The target is a PepSY domain-containing protein from Acinetobacter, possibly just one domain of it.

Target sequence: MKFNIKKILTFLTLAISLAFFSNYMTNRDYKKNEKNIAQIFQQDTELHEKYGTIENYKLRKSGWYSGDSQEHTPYYYYHFYIKGNLKDGVIELKTYENQEKYAIKYIQ

Its site lies mostly on strands, where lysines and an arginine sit among aromatic and aliphatic side chains. The binder is an antibody Fv, numbered sequentially along each chain. Every structure and binding effect here is predicted by computer, not measured.

Starting heavy and light chains: VH: EVQLVQSGPELKKPGASVKVSCKASGYTFTDGFMNWVRQAPGQGLEWMGWIDTDTGETTYADDFKGRFVFSLDTSVSTAYLQISSLKAEDTAVYYCERDVTGDNWGQGTLVTVSS VL: DIQVTQSPSSLSASVGDRVTITCITSTDVEYFLNWYQQKPGKVPKLLISGASTLQPGVPSRFSGSGSGTDFTLTISSLQPEDVATYYCLQFSVDYDTFGQGTKVEIK

Folding the sequences together gives this model.
């Protein structure tokens, strides 16, 4: 039984395309909110109490929740590694479309 | 006190399946990620992937896409690793580990695959 | 995928020696690299996070430095209890990569 090279190449192309699309969508959501996120990290006092001055941070994962009938407001969520001058950690940041509200969950 | 307690050692034949559990306590299970790490006998650590314990979303390292499946039961704060179509080269200790900044590892689960 | 290469693969040194272990990554990982210690028969232990942040309870003879692609773990004065295998881990992207490990022994 011979492998069909065209089927294999088609499958690999689709898999690669899906991976790039997923990365693109994740990066696009972050870039739309990048200035707001940076401002939050500069200004949030509880974050600074936990980690000190934020020296660096890295997006590890992000996504979007469309909401449901019990949660009326869609939100973006971001998992960041935080490198602070007191402590390193991981947080979940939620931002909302109006960008005035946000919530931080301290994972570590 | 944070603890990750894994299920006991498994002895399996090639072609079988195994499901390793990792029960978390001492923290809010749905806050973050759970990593799975493999260590074959006498070999180094291999990152297998992670699962978001809130959403169930997974990321697998390339070598572990396919026969390796992460899952959760949040009602009992437990993460699972299932390996199907076991091969001899799957013989290893499998660790769960709370996210990269945590110093919390399960004790490891030895899975032995032998004919 | 990001390659992570540790060197040396093993080393043997005397008590009191300065030991250095290096990790080289194929892509700029900024500061997103951890160091782990695994003693024989034990689970791994996080020593240093974010290239340079020493974890609580880790002796001050351990230090980490570097950024980008070149990283170093240093043990300023090797002790008998430091016999272990040391691993670096990059986490700059949505997947992690361990180095292959460096086994440290006492002469």
């Amino acid at each position: 039984m011979k492998f069909n090279i065209k089927k294999i190449l088609t499958f690999l192309t689709l898999a690669i395309s899906l991976a790039f699309f997923s990365n693109y969508m994740t990066n696009r959501d972050y870039k739309k909110n990048e200035k707001n996120i940076a401002q939050i990290f500069q200004q949030d006092t509880e974050l600074h109490e936990k980690y000190g001055t934020i020296e660096n941070y890295k997006l590890r994962k992000s996504g979007w929740y469309s909401g449901d009938s019990q949660e009326h407001t869609p939100y973006y969520y971001y998992h960041f590694y935080i490198k602070g001058n007191l402590k390193d950690g991981v947080i979940e940041l939620k931002t909302y479309e109006n960008q005035e509200k946000y919530a931080i969950k301290y994972i570590q | 006190e944070v603890q990750l307690v894994q299920s006991g050692p498994e002895l399996k034949k090639p072609g079988a399946s195994v499901k390793v559990s990792c029960k978390a306590s001492g923290y809010t299970f749905t806050d973050g990620f759970m990593n799975w790490v493999r260590q074959a006998p006498g070999q180094g650590l291999e990152w297998m992937g992670w699962i978001d314990t809130d959403t169930g979303e997974t990321t697998y390292a390339d070598d572990f896409k396919g026969r390796f499946v992460f899952s959760l039961d949040t009602s009992v704060s437990t993460a699972y690793l299932q390996i199907s179509s076991l091969k001899a080269e799957d013989t290893a200790v499998y660790y769960c580990e709370r996210d990269v900044t945590g110093d919390n590892w399960g004790q490891g689960t030895l899975v032995t695959v032998s004919s | 995928d990001i390659q992570v290469t540790q060197s040396p693969s093993s080393l043997s040194a005397s008590v009191g020696d300065r030991v250095t272990i290096t990790c080289i990554t194929s892509t700029d990982v900024e500061y997103f690299l951890n160091w782990y210690q695994q003693k024989p028969g034990k689970v791994p232990k996080l020593l240093i996070s974010g290239a340079s942040t020493l974890q609580p309870g880790v002796p001050s003879r351990f230090s980490g430095s570097g950024s980008g692609t070149d990283f170093t773990l240093t043990i300023s004065s090797l002790q008998p209890e430091d016999v272990a295998t040391y691993y670096c881990l990059q986490f700059s992207v949505d997947y992690d990569t361990f180095g292959q490990g460096t086994k440290v022994e006492i002469k």

The heavy chain initially meets the target around R60, K61, V90 and K105 to Q108, and the light chain around K58, K83 and D88. Both reach target Y81. Each round is compared with the parent sequence, the best design so far.

## Round 1

With D to R at heavy position 31 and T to S at light position 53, predicted affinity falls. The variant cannot be placed reliably on the target. Heavy D31, in CDR-H1, forms a salt bridge with target K105, which arginine would likely repel. Light T53, in CDR-L2, hydrogen bonds to target K83 and D88, and serine lacks its methyl group. Either change could be responsible.

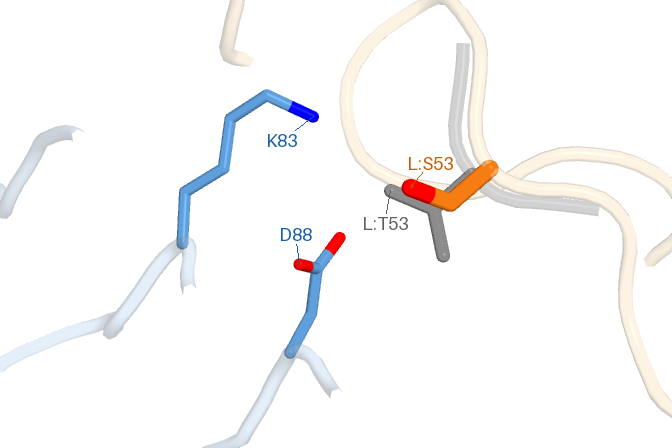
T to S at light position 53, laid onto the parent's pose near target K83 and D88, with the old side chain gray, the new one orange and target residues blue. The close-ups each come from a single predicted structure, whose polar contacts are dashed; the text counts only contacts that most of the models share.

## Round 2

Substituting S to D at light position 52 and F to L at light position 91 is predicted to leave the binder less able to bind. Again no dependable pose emerges. In the parent, light S52 hydrogen bonds to target K83, and light F91, in CDR-L3, rests against target Y81. Aspartate might be repelled by target D88, or leucine might cover the tyrosine poorly.

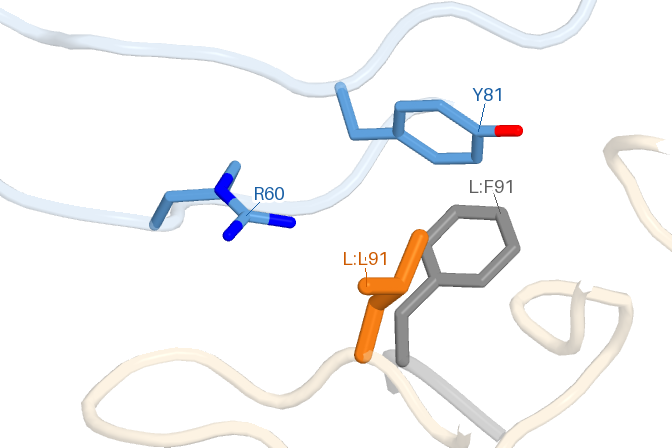
F to L at light position 91, with target R60 and Y81.

## Round 3

With T to I at heavy position 101, the modelled binder may well bind more avidly. This CDR-H3 threonine lies against target Y81, G89 and V90 and hydrogen bonds to target Q108. Isoleucine gives up the hydroxyl but still contacts target Y81, V90 and Q108. A larger nonpolar side chain plausibly suits this hydrophobic patch. The substitution is carried forward.

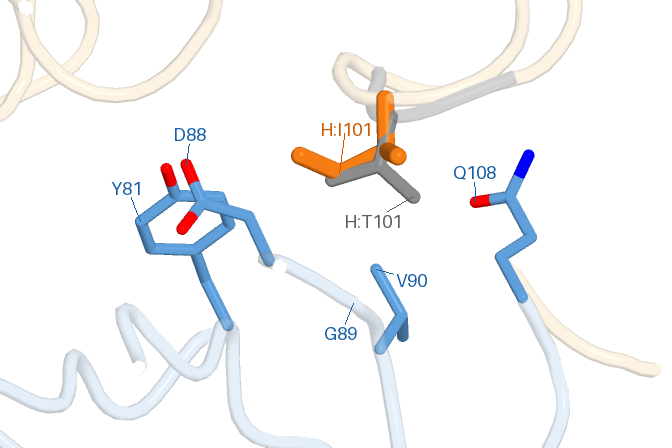
T to I at heavy position 101, with target Y81, G89, V90 and Q108.

## Round 4

With S to D at light position 92 and V to P at light position 93, the binder outperforms the parent sequence in prediction. In CDR-L3, light S92 loses its backbone hydrogen bond to target K58, and the aspartate only grazes that lysine here, though later models show a salt bridge. Proline settles against target K58, which valine scarcely reached. Charge complementarity and a stiffer loop may each help. Both are kept.

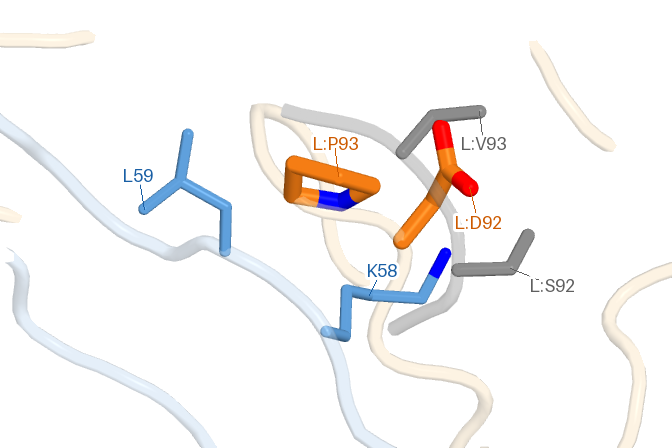
S to D at light position 92 and V to P at light position 93, with target K58 and L59.

## Round 5

The variant with Y to F at light position 31 and F to L at light position 32, modelled in complex, is seemingly a stronger binder. In CDR-L1, light Y31 contacts target N56 and K83, and phenylalanine extends this to target Y57 and K58. Light F32 spans target N56, Y57, K58 and Y81, whereas leucine here retains only K58. Light E30 trades a hydrogen bond to target N56 for a salt bridge with target K58. The smaller leucine may make room for the neighbouring ring. The pair joins the parent sequence.

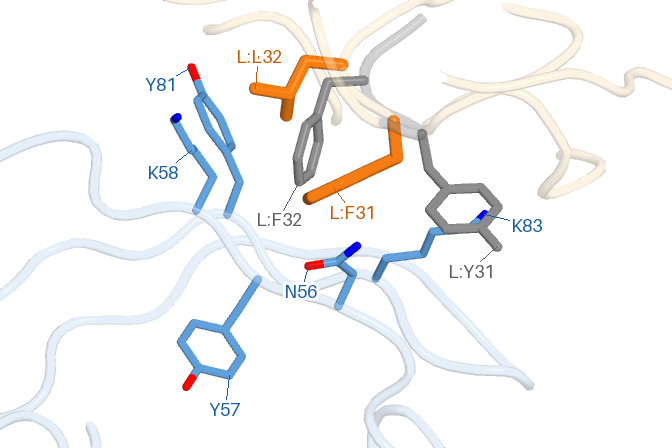
Y to F at light position 31 and F to L at light position 32, with target N56, Y57, K58, Y81 and K83.

## Round 6

For I to H at heavy position 101, the prediction is simple: it binds worse. Isoleucine contacts target Y81, D88 and G89 in this model, while histidine contacts target Y81 and V90. Heavy D99 also loses its hydrogen bond to target Y81. A rigid, polar ring probably fits less well than an aliphatic chain, and isoleucine stays.

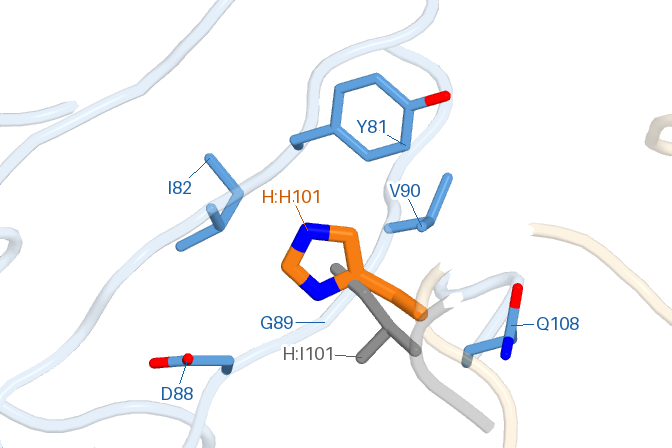
I to H at heavy position 101, with target Y81, D88, G89 and V90.

## Round 7

With D to N at heavy position 52, computed affinity falls sharply. This CDR-H2 aspartate forms a salt bridge with target K61, whereas asparagine makes no lasting contact, and other heavy-chain contacts shift. The two side chains are nearly the same shape, so the lost charge is the likely cause. Aspartate is retained.

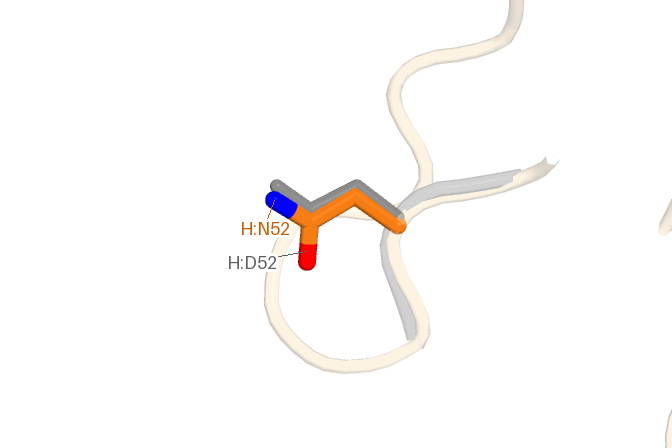
D to N at heavy position 52, with the old binder laid onto the new pose and no target residue close enough to draw.

## Round 8

Substituting D to P at light position 94 is expected to leave the binder better able to bind. Neither residue touches the target consistently, and light T53 loses a contact with target K87, so the contacts do not explain the gain. Proline may help hold CDR-L3 in a useful shape. It is carried forward.

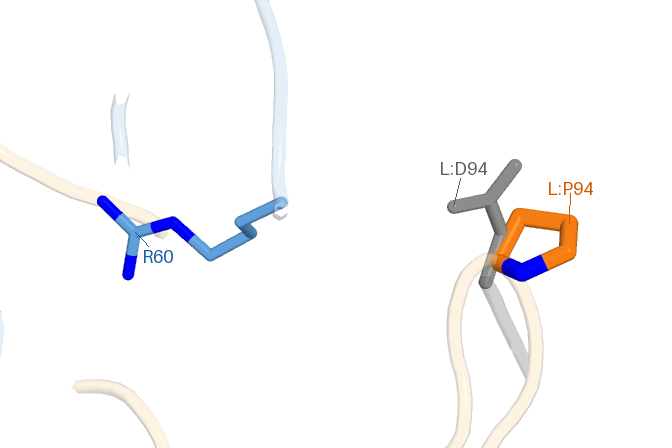
D to P at light position 94, with target R60.

## Round 9

With I to K at heavy position 101 and D to N at light position 92, the modelled binder may well bind much as before. Lysine keeps the contact with target Y81 but loses target G89, V90 and the backbone hydrogen bond to Q108. Heavy V100 shifts from target Y81 to V90 and Q108, perhaps compensating. At light position 92, the salt bridge with target K58 becomes a hydrogen bond. Neither substitution is adopted.

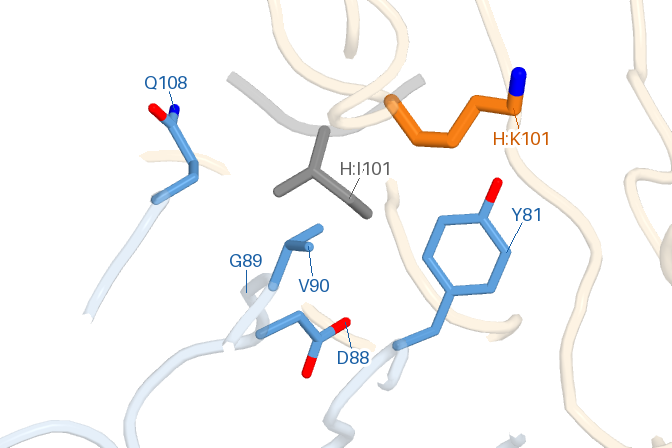
I to K at heavy position 101, with target Y81, G89, V90 and Q108.

## Round 10

With N to Q at heavy position 104 and G to K at light position 50, the binder is predicted to fall far short of the parent sequence. Heavy position 104 only brushes target Q108 either way. The backbone of light G50 hydrogen bonds to target K83, whereas lysine presses against target I82, K83 and D88 without that bond. Heavy R98 also loses target I107 and Q108. Added bulk and positive charge beside target K83 are the likelier cause, though not tested alone.

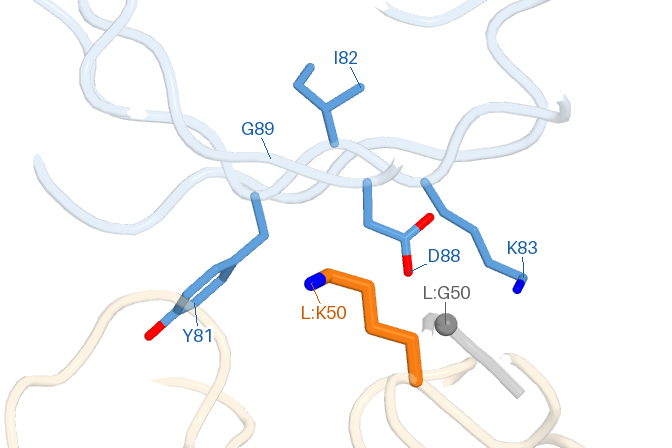
G to K at light position 50, with target I82, K83 and D88.

## Round 11

The variant with T to S at heavy position 55 is seemingly no different as a binder when modelled. This CDR-H2 threonine just skims target K61, and serine makes no persistent contact. The methyl group appears to contribute little, and the parent sequence stands.

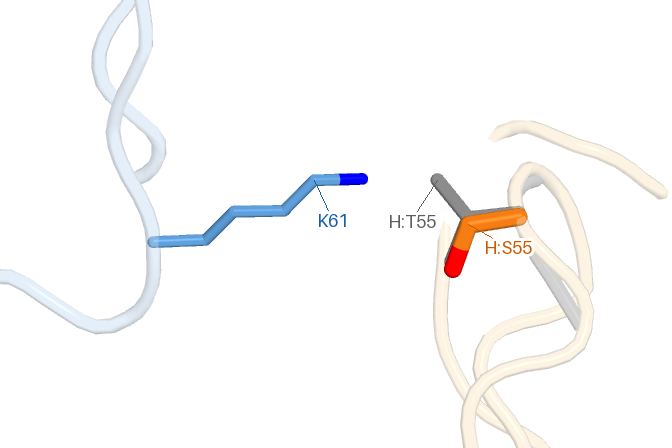
T to S at heavy position 55, with target K61.

## Round 12

For R to G at heavy position 98 and V to I at heavy position 100, predicted binding is about the same. Heavy R98 hydrogen bonds to the backbone of target I107 and contacts target Q108, while heavy V100 leans on target Y81. Neither replacement holds a contact, although heavy D99 now meets target Q108. CDR-H3 may rearrange enough to absorb the losses. The pair is not kept.

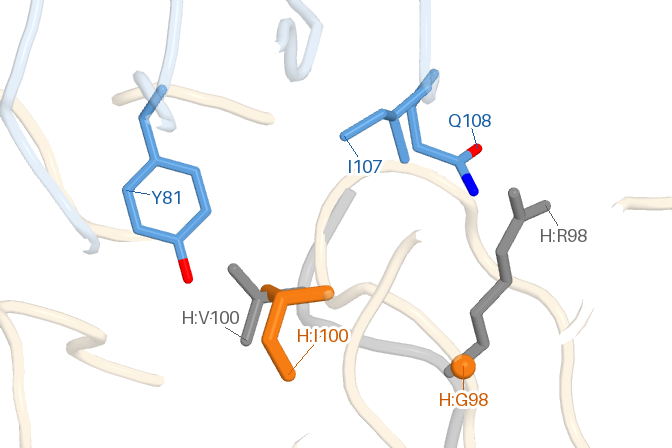
R to G at heavy position 98 and V to I at heavy position 100, with target Y81, I107 and Q108.

## Round 13

With D to N at heavy position 52, now in the parent carrying light P94, predicted affinity drops steeply. The salt bridge with target K61 dwindles to a glancing contact, heavy D99 loses its hydrogen bond to target Y81, and light F31 leaves target K58. Together with round 7, this suggests the charge helps position the whole Fv.

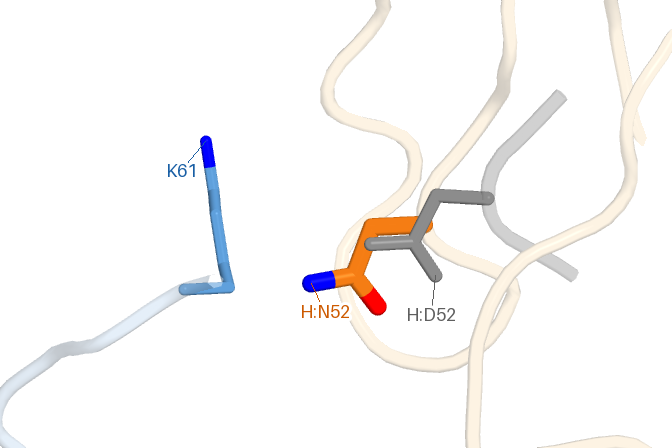
D to N at heavy position 52, with target K61.

## Round 14

Substituting N to D at heavy position 104 is predicted to leave the binder just as able to bind. Both side chains lie at the fringe of target Q108, and heavy I101 loses its backbone hydrogen bond to that residue. The added charge finds no partner, which may be why it brings no gain. Asparagine stays.

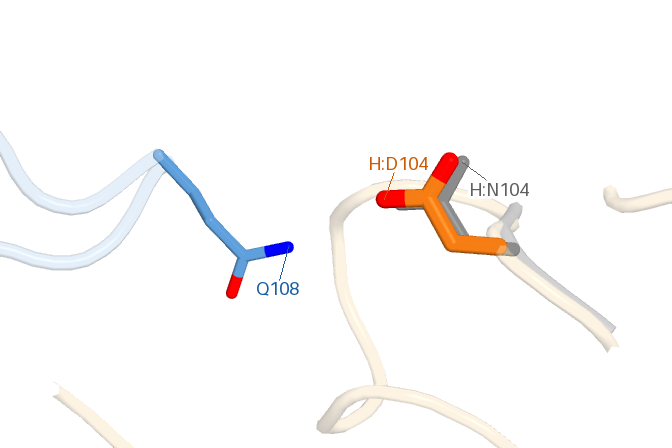
N to D at heavy position 104, with target Q108.

## Round 15

With D to G at heavy position 31 and F to W at heavy position 33, the modelled binder may well bind as it did before. Glycine forfeits the salt bridge with target K105. Tryptophan keeps the phenylalanine's contact with target R60 but not K61, which gains a salt bridge from heavy E57. These changes may offset each other. The parent sequence is unchanged.

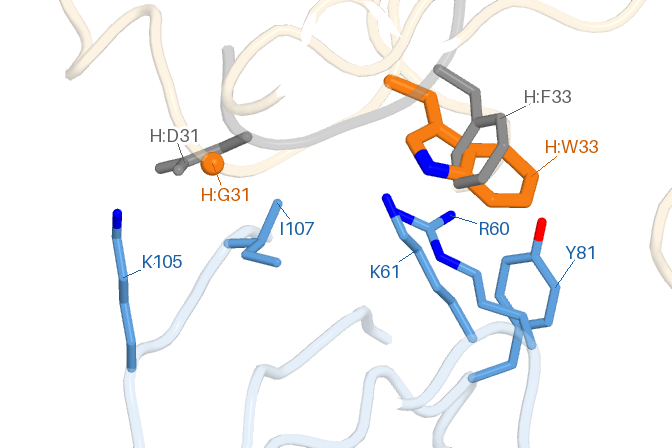
D to G at heavy position 31 and F to W at heavy position 33, with target R60, K61, K105 and I107.

## Round 16

With F to Y at light position 31 and T to N at light position 53, the binder is predicted to underperform the parent sequence by a wide margin. Tyrosine hydrogen bonds to the backbone at target K58 and Y81 but gives up close packing against target Y57 and K58. Asparagine keeps target D88 but swaps the hydrogen bond to target K83 for one to the backbone of target G84. The new bonds may not repay burying more polar groups, though the two effects cannot be separated.

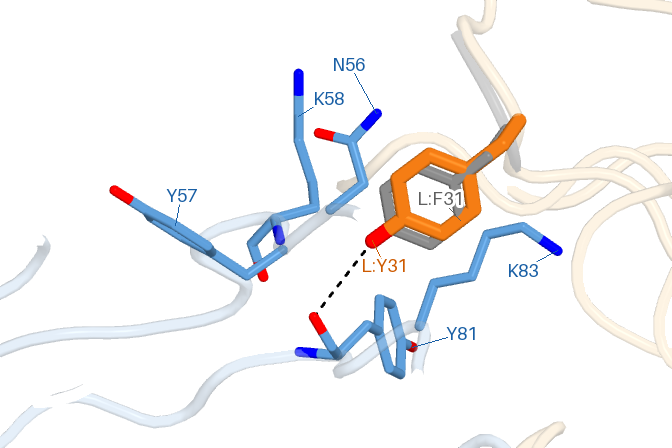
F to Y at light position 31, with target N56, Y57, K58, Y81 and K83.

## What the predictions favor

The best design comes from round 8 and is predicted to bind far better than the start, with a confidently modelled interface. It carries heavy I101 and light F31, L32, D92, P93 and P94.

Final heavy and light chains: VH: EVQLVQSGPELKKPGASVKVSCKASGYTFTDGFMNWVRQAPGQGLEWMGWIDTDTGETTYADDFKGRFVFSLDTSVSTAYLQISSLKAEDTAVYYCERDVIGDNWGQGTLVTVSS VL: DIQVTQSPSSLSASVGDRVTITCITSTDVEFLLNWYQQKPGKVPKLLISGASTLQPGVPSRFSGSGSGTDFTLTISSLQPEDVATYYCLQFDPPYDTFGQGTKVEIK

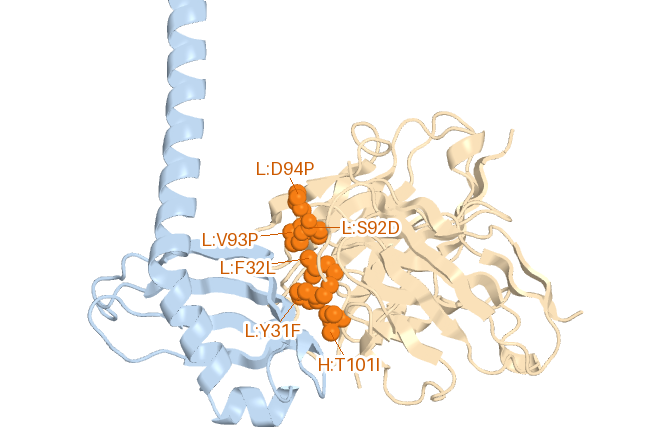
The whole final complex, with the target pale blue, the binder pale orange and side chains that differ from the start as orange spheres.

The predictions most clearly favor a negative charge at heavy position 52, facing target K61. They prefer isoleucine to threonine or histidine at heavy position 101, against target Y81 and V90, although lysine is tolerated in one pairing. Around target K58, they favor nonpolar packing from light F31, L32 and P93, flanked by acidic light E30 and D92, with the support coming from paired substitutions. Proline at light position 94 helps without a steady contact.

Beside target K83 and D88, the models favor keeping small, uncharged light G50, S52 and T53. Every variant altering them fares worse, though each carries a second change. Heavy positions 55, 98 and 100 appear more forgiving. The main things to avoid are neutralizing heavy D52 and, less certainly, placing positive charge against target K83 or K105, or trading nonpolar packing for extra hydrogen bonds.